A minibinder for the ribonuclease P protein component of Cytophagales

Target, ribonuclease P protein component: MRDCTFSKRERLHSKKLIKELFAKGSSFFLYPFKVIYLNQPNDTTHRLLVSVSKKKLRRAVDRNYIKRRVKEAYRLNKYVLEERGVPKKLIALIYVSQDLMGYREIEPKLKKILHKIPAAKNPTNE
Starting binder, 64 residues: DNEEKEFMEFLEAIMDIMYDEMEDVVKEDGLSEEILEKFEKELEKAFKEGSFEKMMKIFEKYEN

Co-folded model of the target and the binder:
């Protein structure tokens, strides 16, 4: 049964973990997202941070519009990580487009990202 | 060179995240917009210096 929830534990808020993600994380680009990720094998869930570039979307209402759709796409598609057996990760998704993409445009991009995140224990070695 | 450019692009992504998180804190706690403006100026200065460590110190300073 697919888990379509996005609980408080699945959110990345810890400053300690955010520091580790920034210091040790690996990244790739898949328009419209910059993606940063880091293995957290001792964690019980994946943890997600969604950010929207202020330089690209200056109005807060537009940034919140994007955040809601990205979080919804993640909630409905995170099962991909489970089915692929991906080790628990910290994941940051940074939206870097000036386009106000709707859900139908965001969801396929997010799904491709979830398929690209490495399933290996040490994914940063290329 | 390409390595410096990639590093600076990575730092820019981090700066976007830090700003977005601080914007949420300011709004949720009812803090003044001056705090966000000051944070942004300090963060951008550290970013232009290419200093991840300074960026982290600024982020920690403003979290309370």
């Amino acid at each position: 049964m697919r888990d379509c929830t996005f609980s408080k534990r699945e959110r990345l808020h810890s400053k300690k973990l955010i520091k580790e993600l920034f210091a040790k994380g690996s990244s790739f680009f898949l328009y419209p997202f910059k993606v940063i990720y880091l293995n957290q094998p001792n964690d019980t869930t994946h943890r997600l941070l969604v950010s929207v570039s202020k330089k690209k979307l200056r109005r807060a209402v537009d940034r919140n519009y994007i955040k809601r759709r990205v979080k919804e796409a993640y909630r409905l598609n995170k099962y991909v990580l489970e089915e692929r057996g991906v080790p628990k990760k910290l994941i940051a998704l940074i939206y870097v487009s000036q386009d106000l993409m709707g859900y139908r445009e965001i969801e396929p991009k997010l799904k491709k990202i979830l398929h690209k995140i490495p399933a290996a224990k040490n994914p940063t070695n290329e | 060179d390409n390595e410096e450019k990639e590093f600076m692009e990575f730092l820019e992504a981090i700066m976007d995240i830090m700003y977005d998180e601080m914007e949420d804190v300011v709004k949720e706690d009812g803090l003044s917009e001056e705090i966000l403006e000051k944070f942004e100026k300090e963060l951008e200065k550290a970013f232009k210096e290419g200093s991840f460590e300074k960026m982290m110190k600024i982020f920690e300073k403003y979290e309370n």

The target is the protein component of ribonuclease P, the enzyme that trims the leading end of precursor tRNAs. The structures described here were computed, and so was the direction of every change in binding; none of it was confirmed by measurement.

The site on the target combined a greasy floor with a charged rim. I18, F22 and A23 came from a helix, and I36, L49 and I94 from strands. Around them stood basic residues: K15, K19, K34, K54, K55, R63 and K67. The starting binder was a bundle of three helices. Its helix 1 laid F10, I14, I17 and M18 over the target's nonpolar residues, while the acids E12, D20 and E23 paired with K55, K67 and R63. Helix 3 added F52, M56 and F59, and E60 and E63 near the binder's C-terminus paired with the target's K19 and K15. Each step below was compared with the best design so far, which at first was this starting binder.

Step 1. I17A with D20T: probably a neutral change, and the starting binder was kept. Both positions are on the binder's helix 1. I17 had touched the target's F22 and I94, and A17 kept only F22. D20 had hydrogen-bonded to S51 and formed a salt bridge with K67; T20 kept only simple contact with S51. Contacts were lost without a predicted cost, and the pair does not show whether one mutation offset the other.

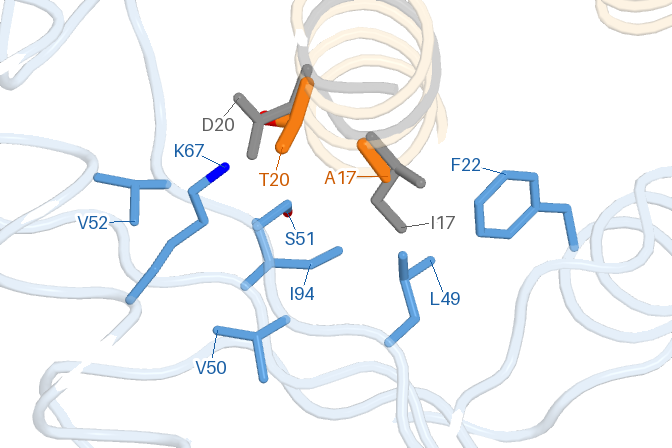
I17A and D20T on the binder, with the old side chains in gray, the new ones in orange and target residues including F22, S51, K67 and I94 in blue. The close-ups each come from a single predicted structure, whose polar contacts are dashed; a bond that most other predictions lack is treated as absent in the text.

Step 2. Probably, D20T left the binder binding the target just as tightly, so it was not carried forward. Here the mutation stood alone. D20 had reached the target's S51 and K67; T20 still touched and hydrogen-bonded to S51 but, having no charge, gave up the salt bridge with K67. That salt bridge may have contributed little to the predicted binding.

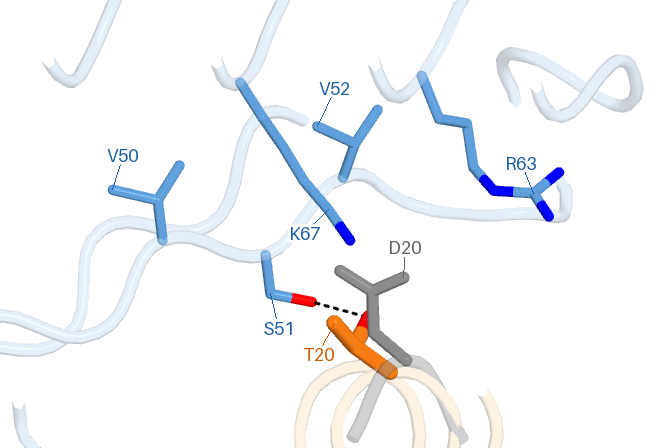
D20T on the binder, near the target's S51, V52, R63 and K67.

Step 3. With F10M, the predicted affinity of the binder for the target stayed where it was, and F10 was retained. Near the start of helix 1, F10 had rested against the target's S27 and I36. The position of M10 could not be modelled with confidence, so its contacts are unknown. Methionine is also large and nonpolar, which may be why the exchange was tolerated.

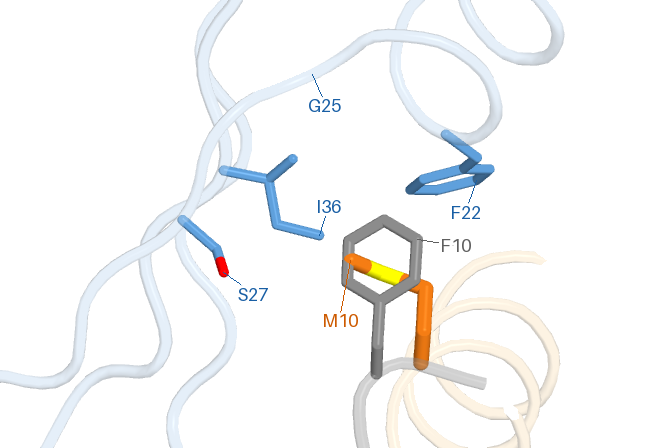
F10M on the binder, near the target's F22, S27 and I36.

Step 4. E21L: probably a much better binder, and the mutation was carried forward. E21, on helix 1, had made only slight contact with the target's L49. L21 lay against both I18 and L49. The likely reason is polarity: a charged side chain gains little beside two aliphatic residues, whereas leucine can bury nonpolar surface against them. As the only mutation in this step, E21L accounts for the whole predicted gain.

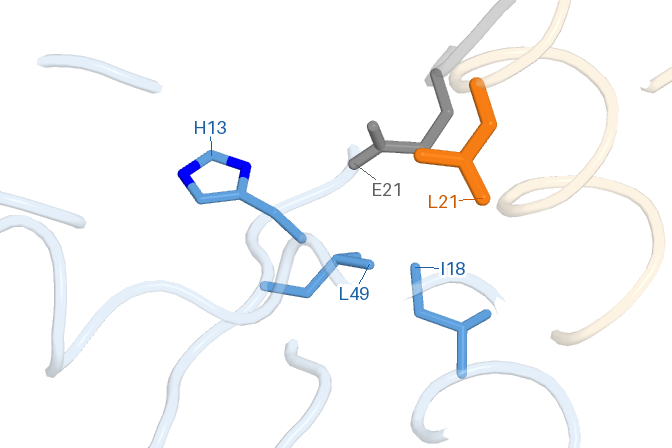
E21L on the binder, near the target's H13, I18 and L49.

Step 5. Probably, E63Y left the binder binding the target more tightly, and it joined E21L in the best design so far. E63, in the loop after helix 3, had touched the target's K15 and formed a salt bridge with K19. Y63 gave up that charge pairing but stayed against K15, and its backbone now hydrogen-bonded to K15. Nearby, the binder's F59 reached I18, and E60 gained both a backbone hydrogen bond and a salt bridge to K15. Tyrosine's larger, aromatic side chain probably suited the lysine better than a second acid beside E60.

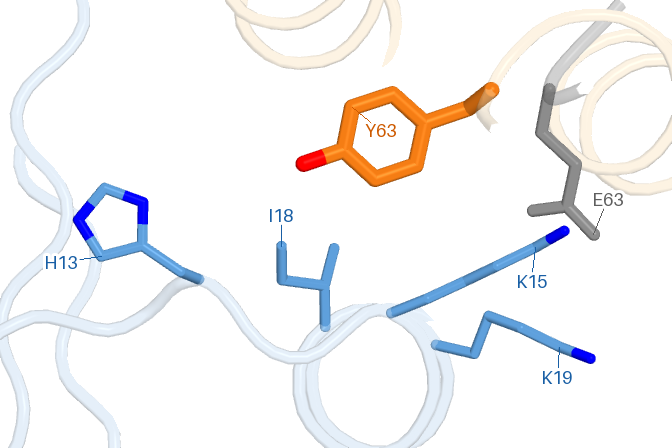
E63Y on the binder, near the target's H13, K15, I18 and K19.

Step 6. With I14M and I17A together, the predicted affinity of the binder for the target rose, and both mutations were carried forward. On helix 1, M14 kept I14's contact with the target's F22. A17 kept F22 and I94 but lost L49. Elsewhere the binder's F10 gained F22, while the Y63 side chain gained I18 and a hydrogen bond to the backbone of H13. Against this, E12 lost a salt bridge with K34, E44 lost one with K55, and D16 lost a backbone hydrogen bond to S51. The smaller alanine may have let the helix settle differently, but the two mutations were not separated, so neither can be credited.

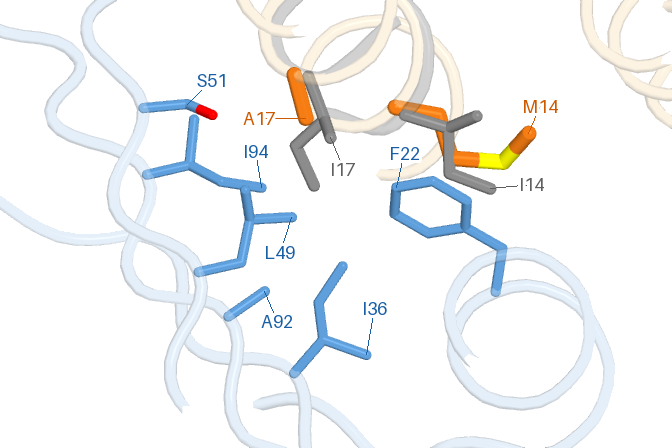
I14M and I17A on the binder, near the target's F22, I36, L49 and I94.

Step 7. V25S with D29E: probably a neutral change, and neither mutation was kept. Both residues sit toward the end of the binder's helix 1, and neither had a lasting contact with the target before or after. V25S swapped a nonpolar side chain for a polar one, and D29E kept the charge while lengthening the side chain. With no target residue involved, little effect on binding would be expected.

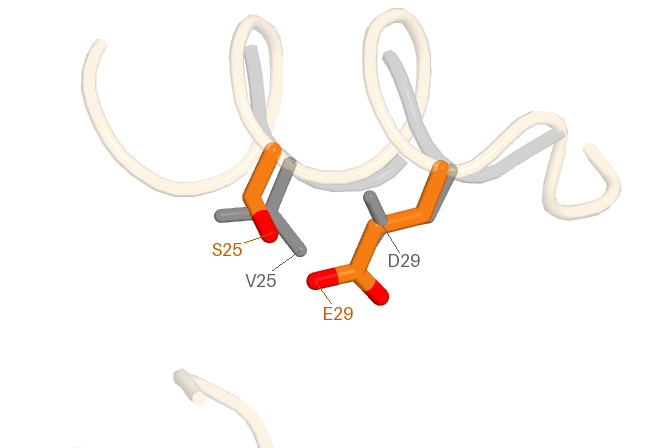
V25S and D29E on the binder, with no target residue close enough to be drawn.

Step 8. Probably, F10H left the binder binding the target far less tightly, so F10 stayed. F10 had by now covered the target's F22, S27 and I36. H10 kept I36 and gained a side-chain hydrogen bond to the backbone of F22, yet lost the broader contact. Farther away, the binder's D24 lost its salt bridge with K67, and E60 lost its backbone hydrogen bond and salt bridge to K15. The more polar histidine was probably a poor substitute for phenylalanine on this greasy surface, and one new hydrogen bond did not make up for it.

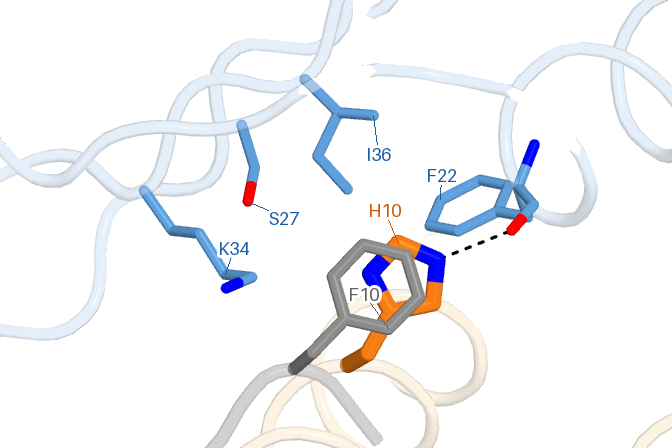
F10H on the binder, near the target's F22, S27, K34 and I36.

Step 9. With V25S and E33Q, the predicted affinity of the binder for the target stayed where it was, and the best design so far was unchanged. V25 is on helix 1 and E33 on helix 2, both away from the target. Neither the original side chains nor S25 and Q33 made a lasting contact. E33Q removed a negative charge, but at this distance from the site that probably mattered little.

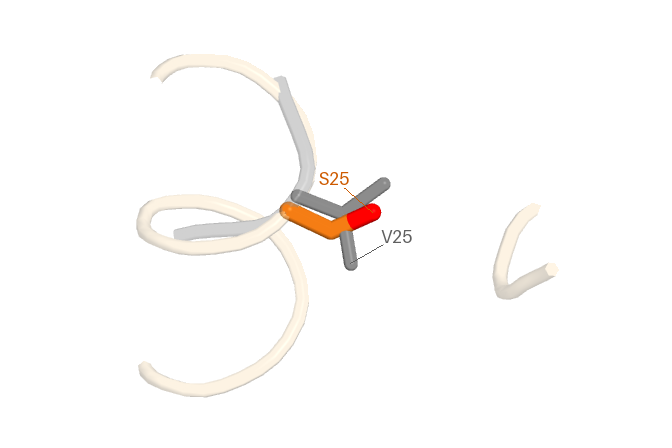
V25S on the binder, with no target residue close enough to be drawn.

Step 10. A13L with F59S: probably a much worse binder, and neither mutation was carried forward. On helix 1, A13 had rested against the target's K34; on helix 3, F59 had covered I18 and K19. Neither L13 nor S59 could be placed with confidence. Small, polar serine cannot replace the nonpolar surface of phenylalanine, which may explain much of the loss. The larger leucine at position 13 could also have contributed, and this step cannot separate them.

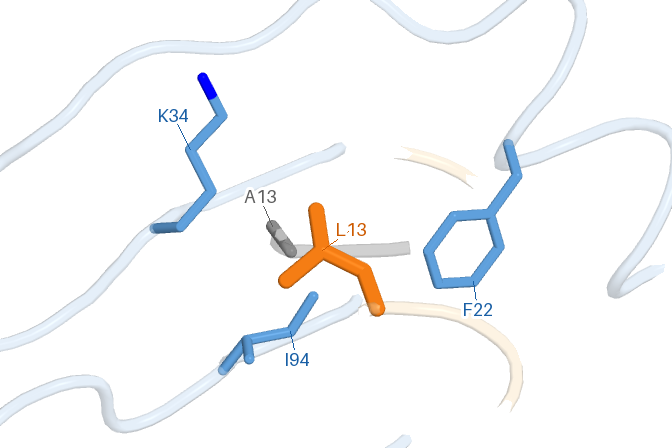
A13L on the binder, near the target's F22, K34 and I94.

Step 11. Probably, F10I with M15Y left the binder binding the target just as tightly, and the best design so far stood. On helix 1, I10 kept the target's F22 but lost S27 and I36. M15 had only grazed K55, whereas Y15 made fuller contact with it. Among the neighbors, the binder's E12 gained a salt bridge with K34, while M18 lost F22 and A17 lost I94. Isoleucine keeps position 10 nonpolar, which may have limited the damage, though Y15 could have compensated too.

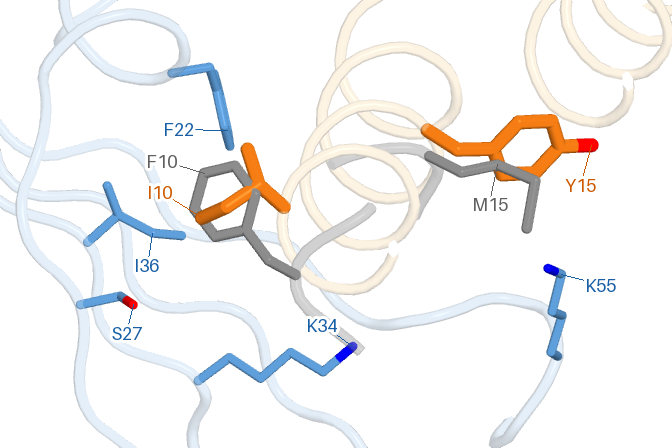
F10I and M15Y on the binder, near the target's F22, S27, I36 and K55.

Step 12. With D24G and N64D, the predicted affinity of the binder for the target stayed where it was, and neither mutation was kept. On helix 1, D24 had formed a salt bridge with the target's K67, and G24 touched nothing. At the C-terminus, D64 grazed K15 much as N64 had. The binder's D20 also lost a side-chain hydrogen bond to the backbone of V52. D20 still offered K67 an acidic partner, which may be why D24 could be spared.

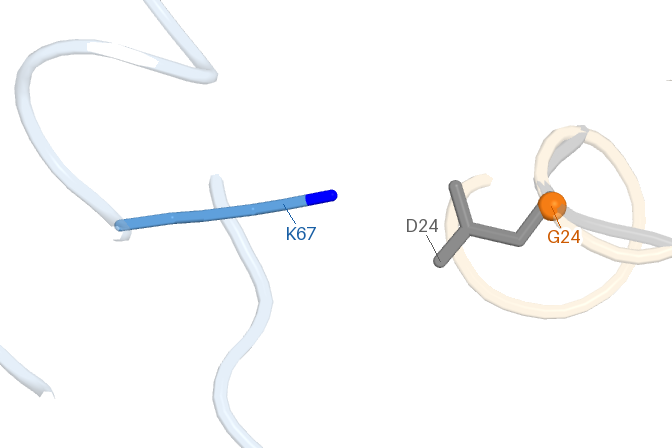
D24G on the binder, near the target's K67.

Step 13. E44L: probably a neutral change, and E44 was kept. In the best design so far, this helix 2 residue had no lasting contact with the target, and L44 made none either. Leucine can help only where it finds nonpolar surface to cover, and here it apparently found none on the target.

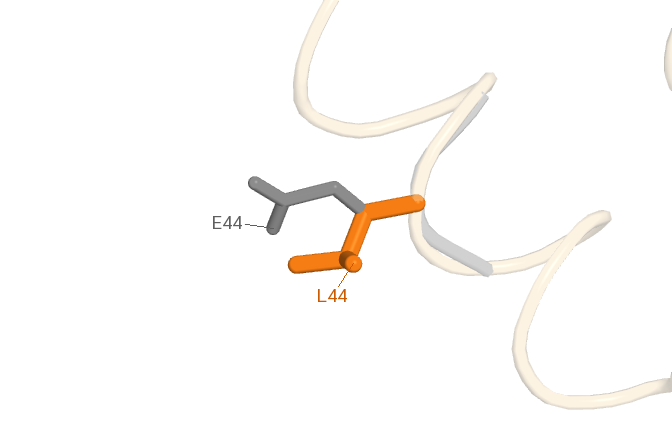
E44L on the binder, with no target residue close enough to be drawn.

Step 14. Probably, L21E with Y63E left the binder binding the target far less tightly, and both were rejected. The pair restored the starting residues at two positions. E21 kept the target's I18 but lost L49. E63 still touched K15 but lost I18, the backbone hydrogen bond to K15 and the side-chain hydrogen bond to the backbone of H13. The binder's E60 also lost its backbone hydrogen bond to K15. Putting charge back where nonpolar and aromatic side chains had been probably cost binding, but the shares of the two mutations are unknown.

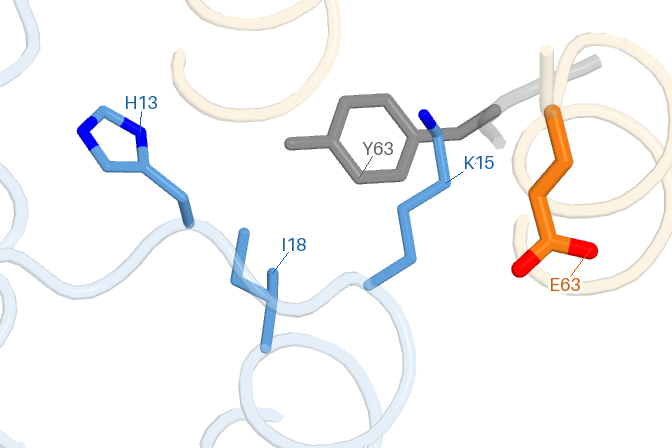
Y63E on the binder, near the target's H13, K15 and I18.

Step 15. With L21V and D24Y, the predicted affinity of the binder for the target fell, and neither mutation was carried forward. On helix 1, V21 kept the target's L49 but lost I18, as might be expected of a shorter side chain. Y24 lost D24's salt bridge with K67 and found no replacement. The binder's F10 also lost F22 and I36, and E23 lost its salt bridge with R63. The predicted loss belongs to the pair and cannot be assigned to either mutation.

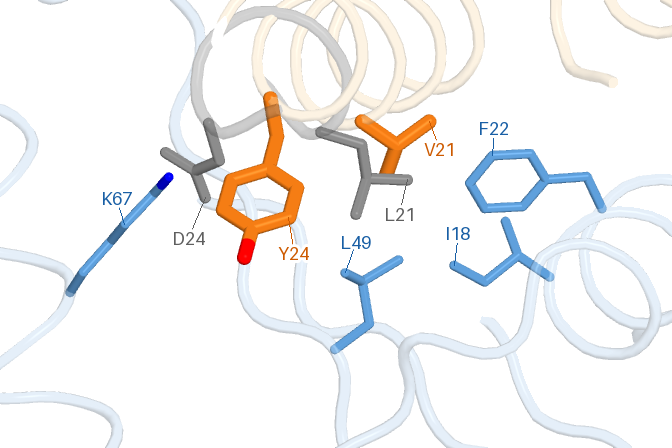
L21V and D24Y on the binder, near the target's I18, L49 and K67.

Step 16. D1G: probably a neutral change, and D1 remained. This is the binder's first residue, in a loose loop away from the target, and neither aspartate nor glycine made a lasting contact. Removing a charge so far from the site probably had little to act on.

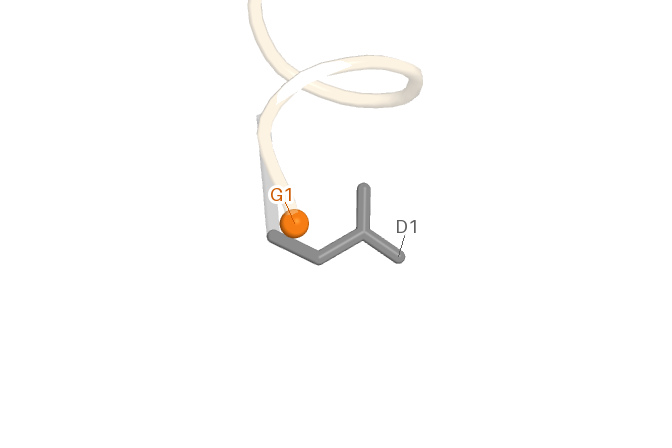
D1G on the binder, with no target residue close enough to be drawn.

Step 17. Probably, E60A with Y63P left the binder binding the target far less tightly, and the best design so far was kept. E60, on helix 3, had paired with the target's K15 and K19 and hydrogen-bonded to K15 through its backbone; A60 only grazed the two lysines. P63 likewise lost nearly everything Y63 had made with H13, K15 and I18. Alanine has no charge to offer a lysine, and proline has no aromatic ring or hydroxyl. Both losses probably mattered, in unknown proportion.

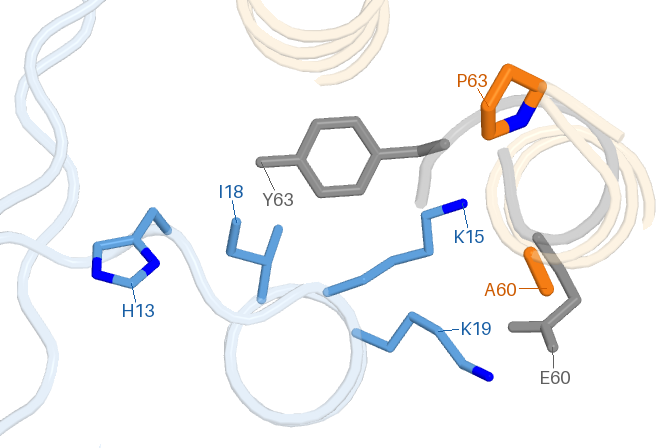
E60A and Y63P on the binder, near the target's H13, K15, I18 and K19.

Step 18. With F10S and L21M, the predicted affinity of the binder for the target fell far, and neither mutation was kept. M21 held on to both of L21's contacts, the target's I18 and L49. S10 touched nothing, where F10 had covered F22, S27 and I36. The binder's A13, A17 and M18 also lost contacts with K34, I94 and F22. Small, polar serine at position 10 is the likelier cause, although L21M was not tried alone.

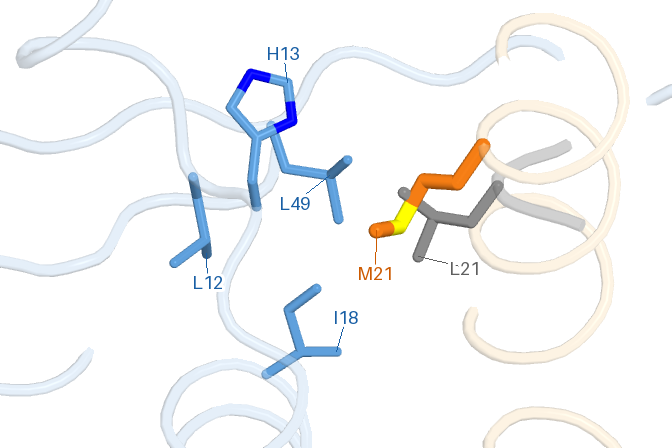
L21M on the binder, near the target's H13, I18 and L49.

Step 19. D20T with Y63S: probably a much worse binder, and neither mutation was carried forward. T20 kept the target's S51 but lost the salt bridge with K67 and the hydrogen bond to the backbone of V52. S63 kept only K15, losing I18 and the hydrogen bonds to H13 and K15. D20T alone had been neutral on the starting binder, so loss of the tyrosine probably weighed more, though the two backgrounds differed.

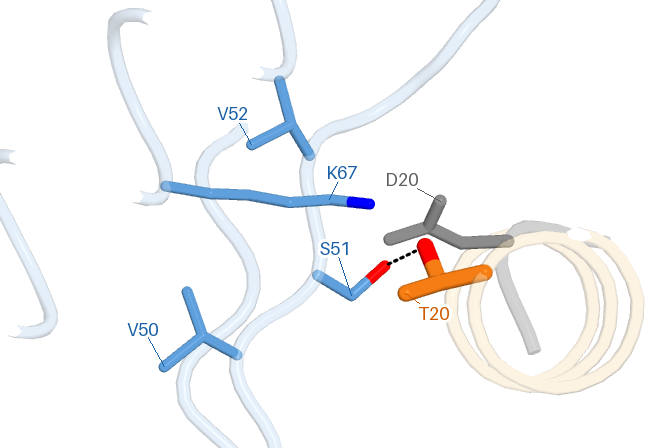
D20T on the binder, near the target's S51, V52 and K67.

The best design overall was therefore the one reached at step 6, carrying I14M, I17A, E21L and E63Y. It was predicted to bind far more tightly than the starting binder.

Final binder: DNEEKEFMEFLEAMMDAMYDLMEDVVKEDGLSEEILEKFEKELEKAFKEGSFEKMMKIFEKYYN

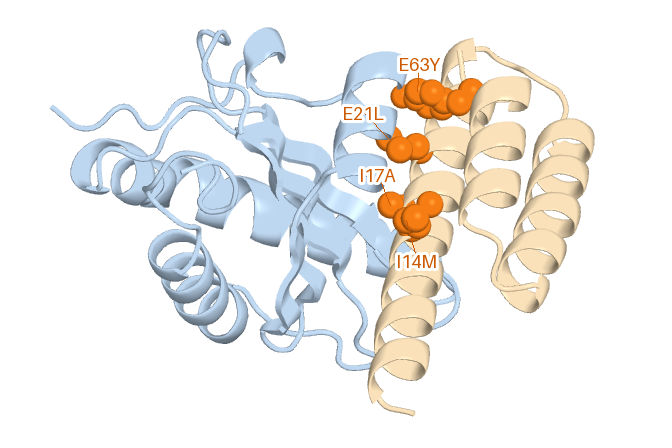
The whole final complex, with the target in pale blue, the binder in pale orange and the side chains that differ from the start as orange spheres.

For this target, the predictions favor a binder that covers the greasy floor first and uses charge at the rim. Position 21 carried the clearest lesson: leucine beside the target's I18 and L49 far outperformed glutamate. Position 10, facing F22, S27 and I36, called for a sizeable nonpolar side chain. Phenylalanine served well, methionine was tolerated, and isoleucine was tolerated alongside M15Y; histidine was strongly disfavored, and serine appeared in a pair that fared as badly.

At position 63, tyrosine beside H13, K15 and I18 was favored over glutamate. Glutamate, proline and serine there all belonged to much weaker pairs. E60 is worth keeping as an acid facing K15 and K19, and F59 as an aromatic over I18 and K19, though each was tested only in company. Methionine at 14 with alanine at 17 is favored as a pair.

Not every salt bridge was worth defending: threonine at 20 was neutral alone, and glycine at 24 was neutral beside N64D, although both replaced acids facing K67. Changes at positions 1, 25, 29, 33 and 44, away from the target, brought no predicted gain. What to avoid is polar or undersized side chains over the floor, and the loss of the tyrosine at 63.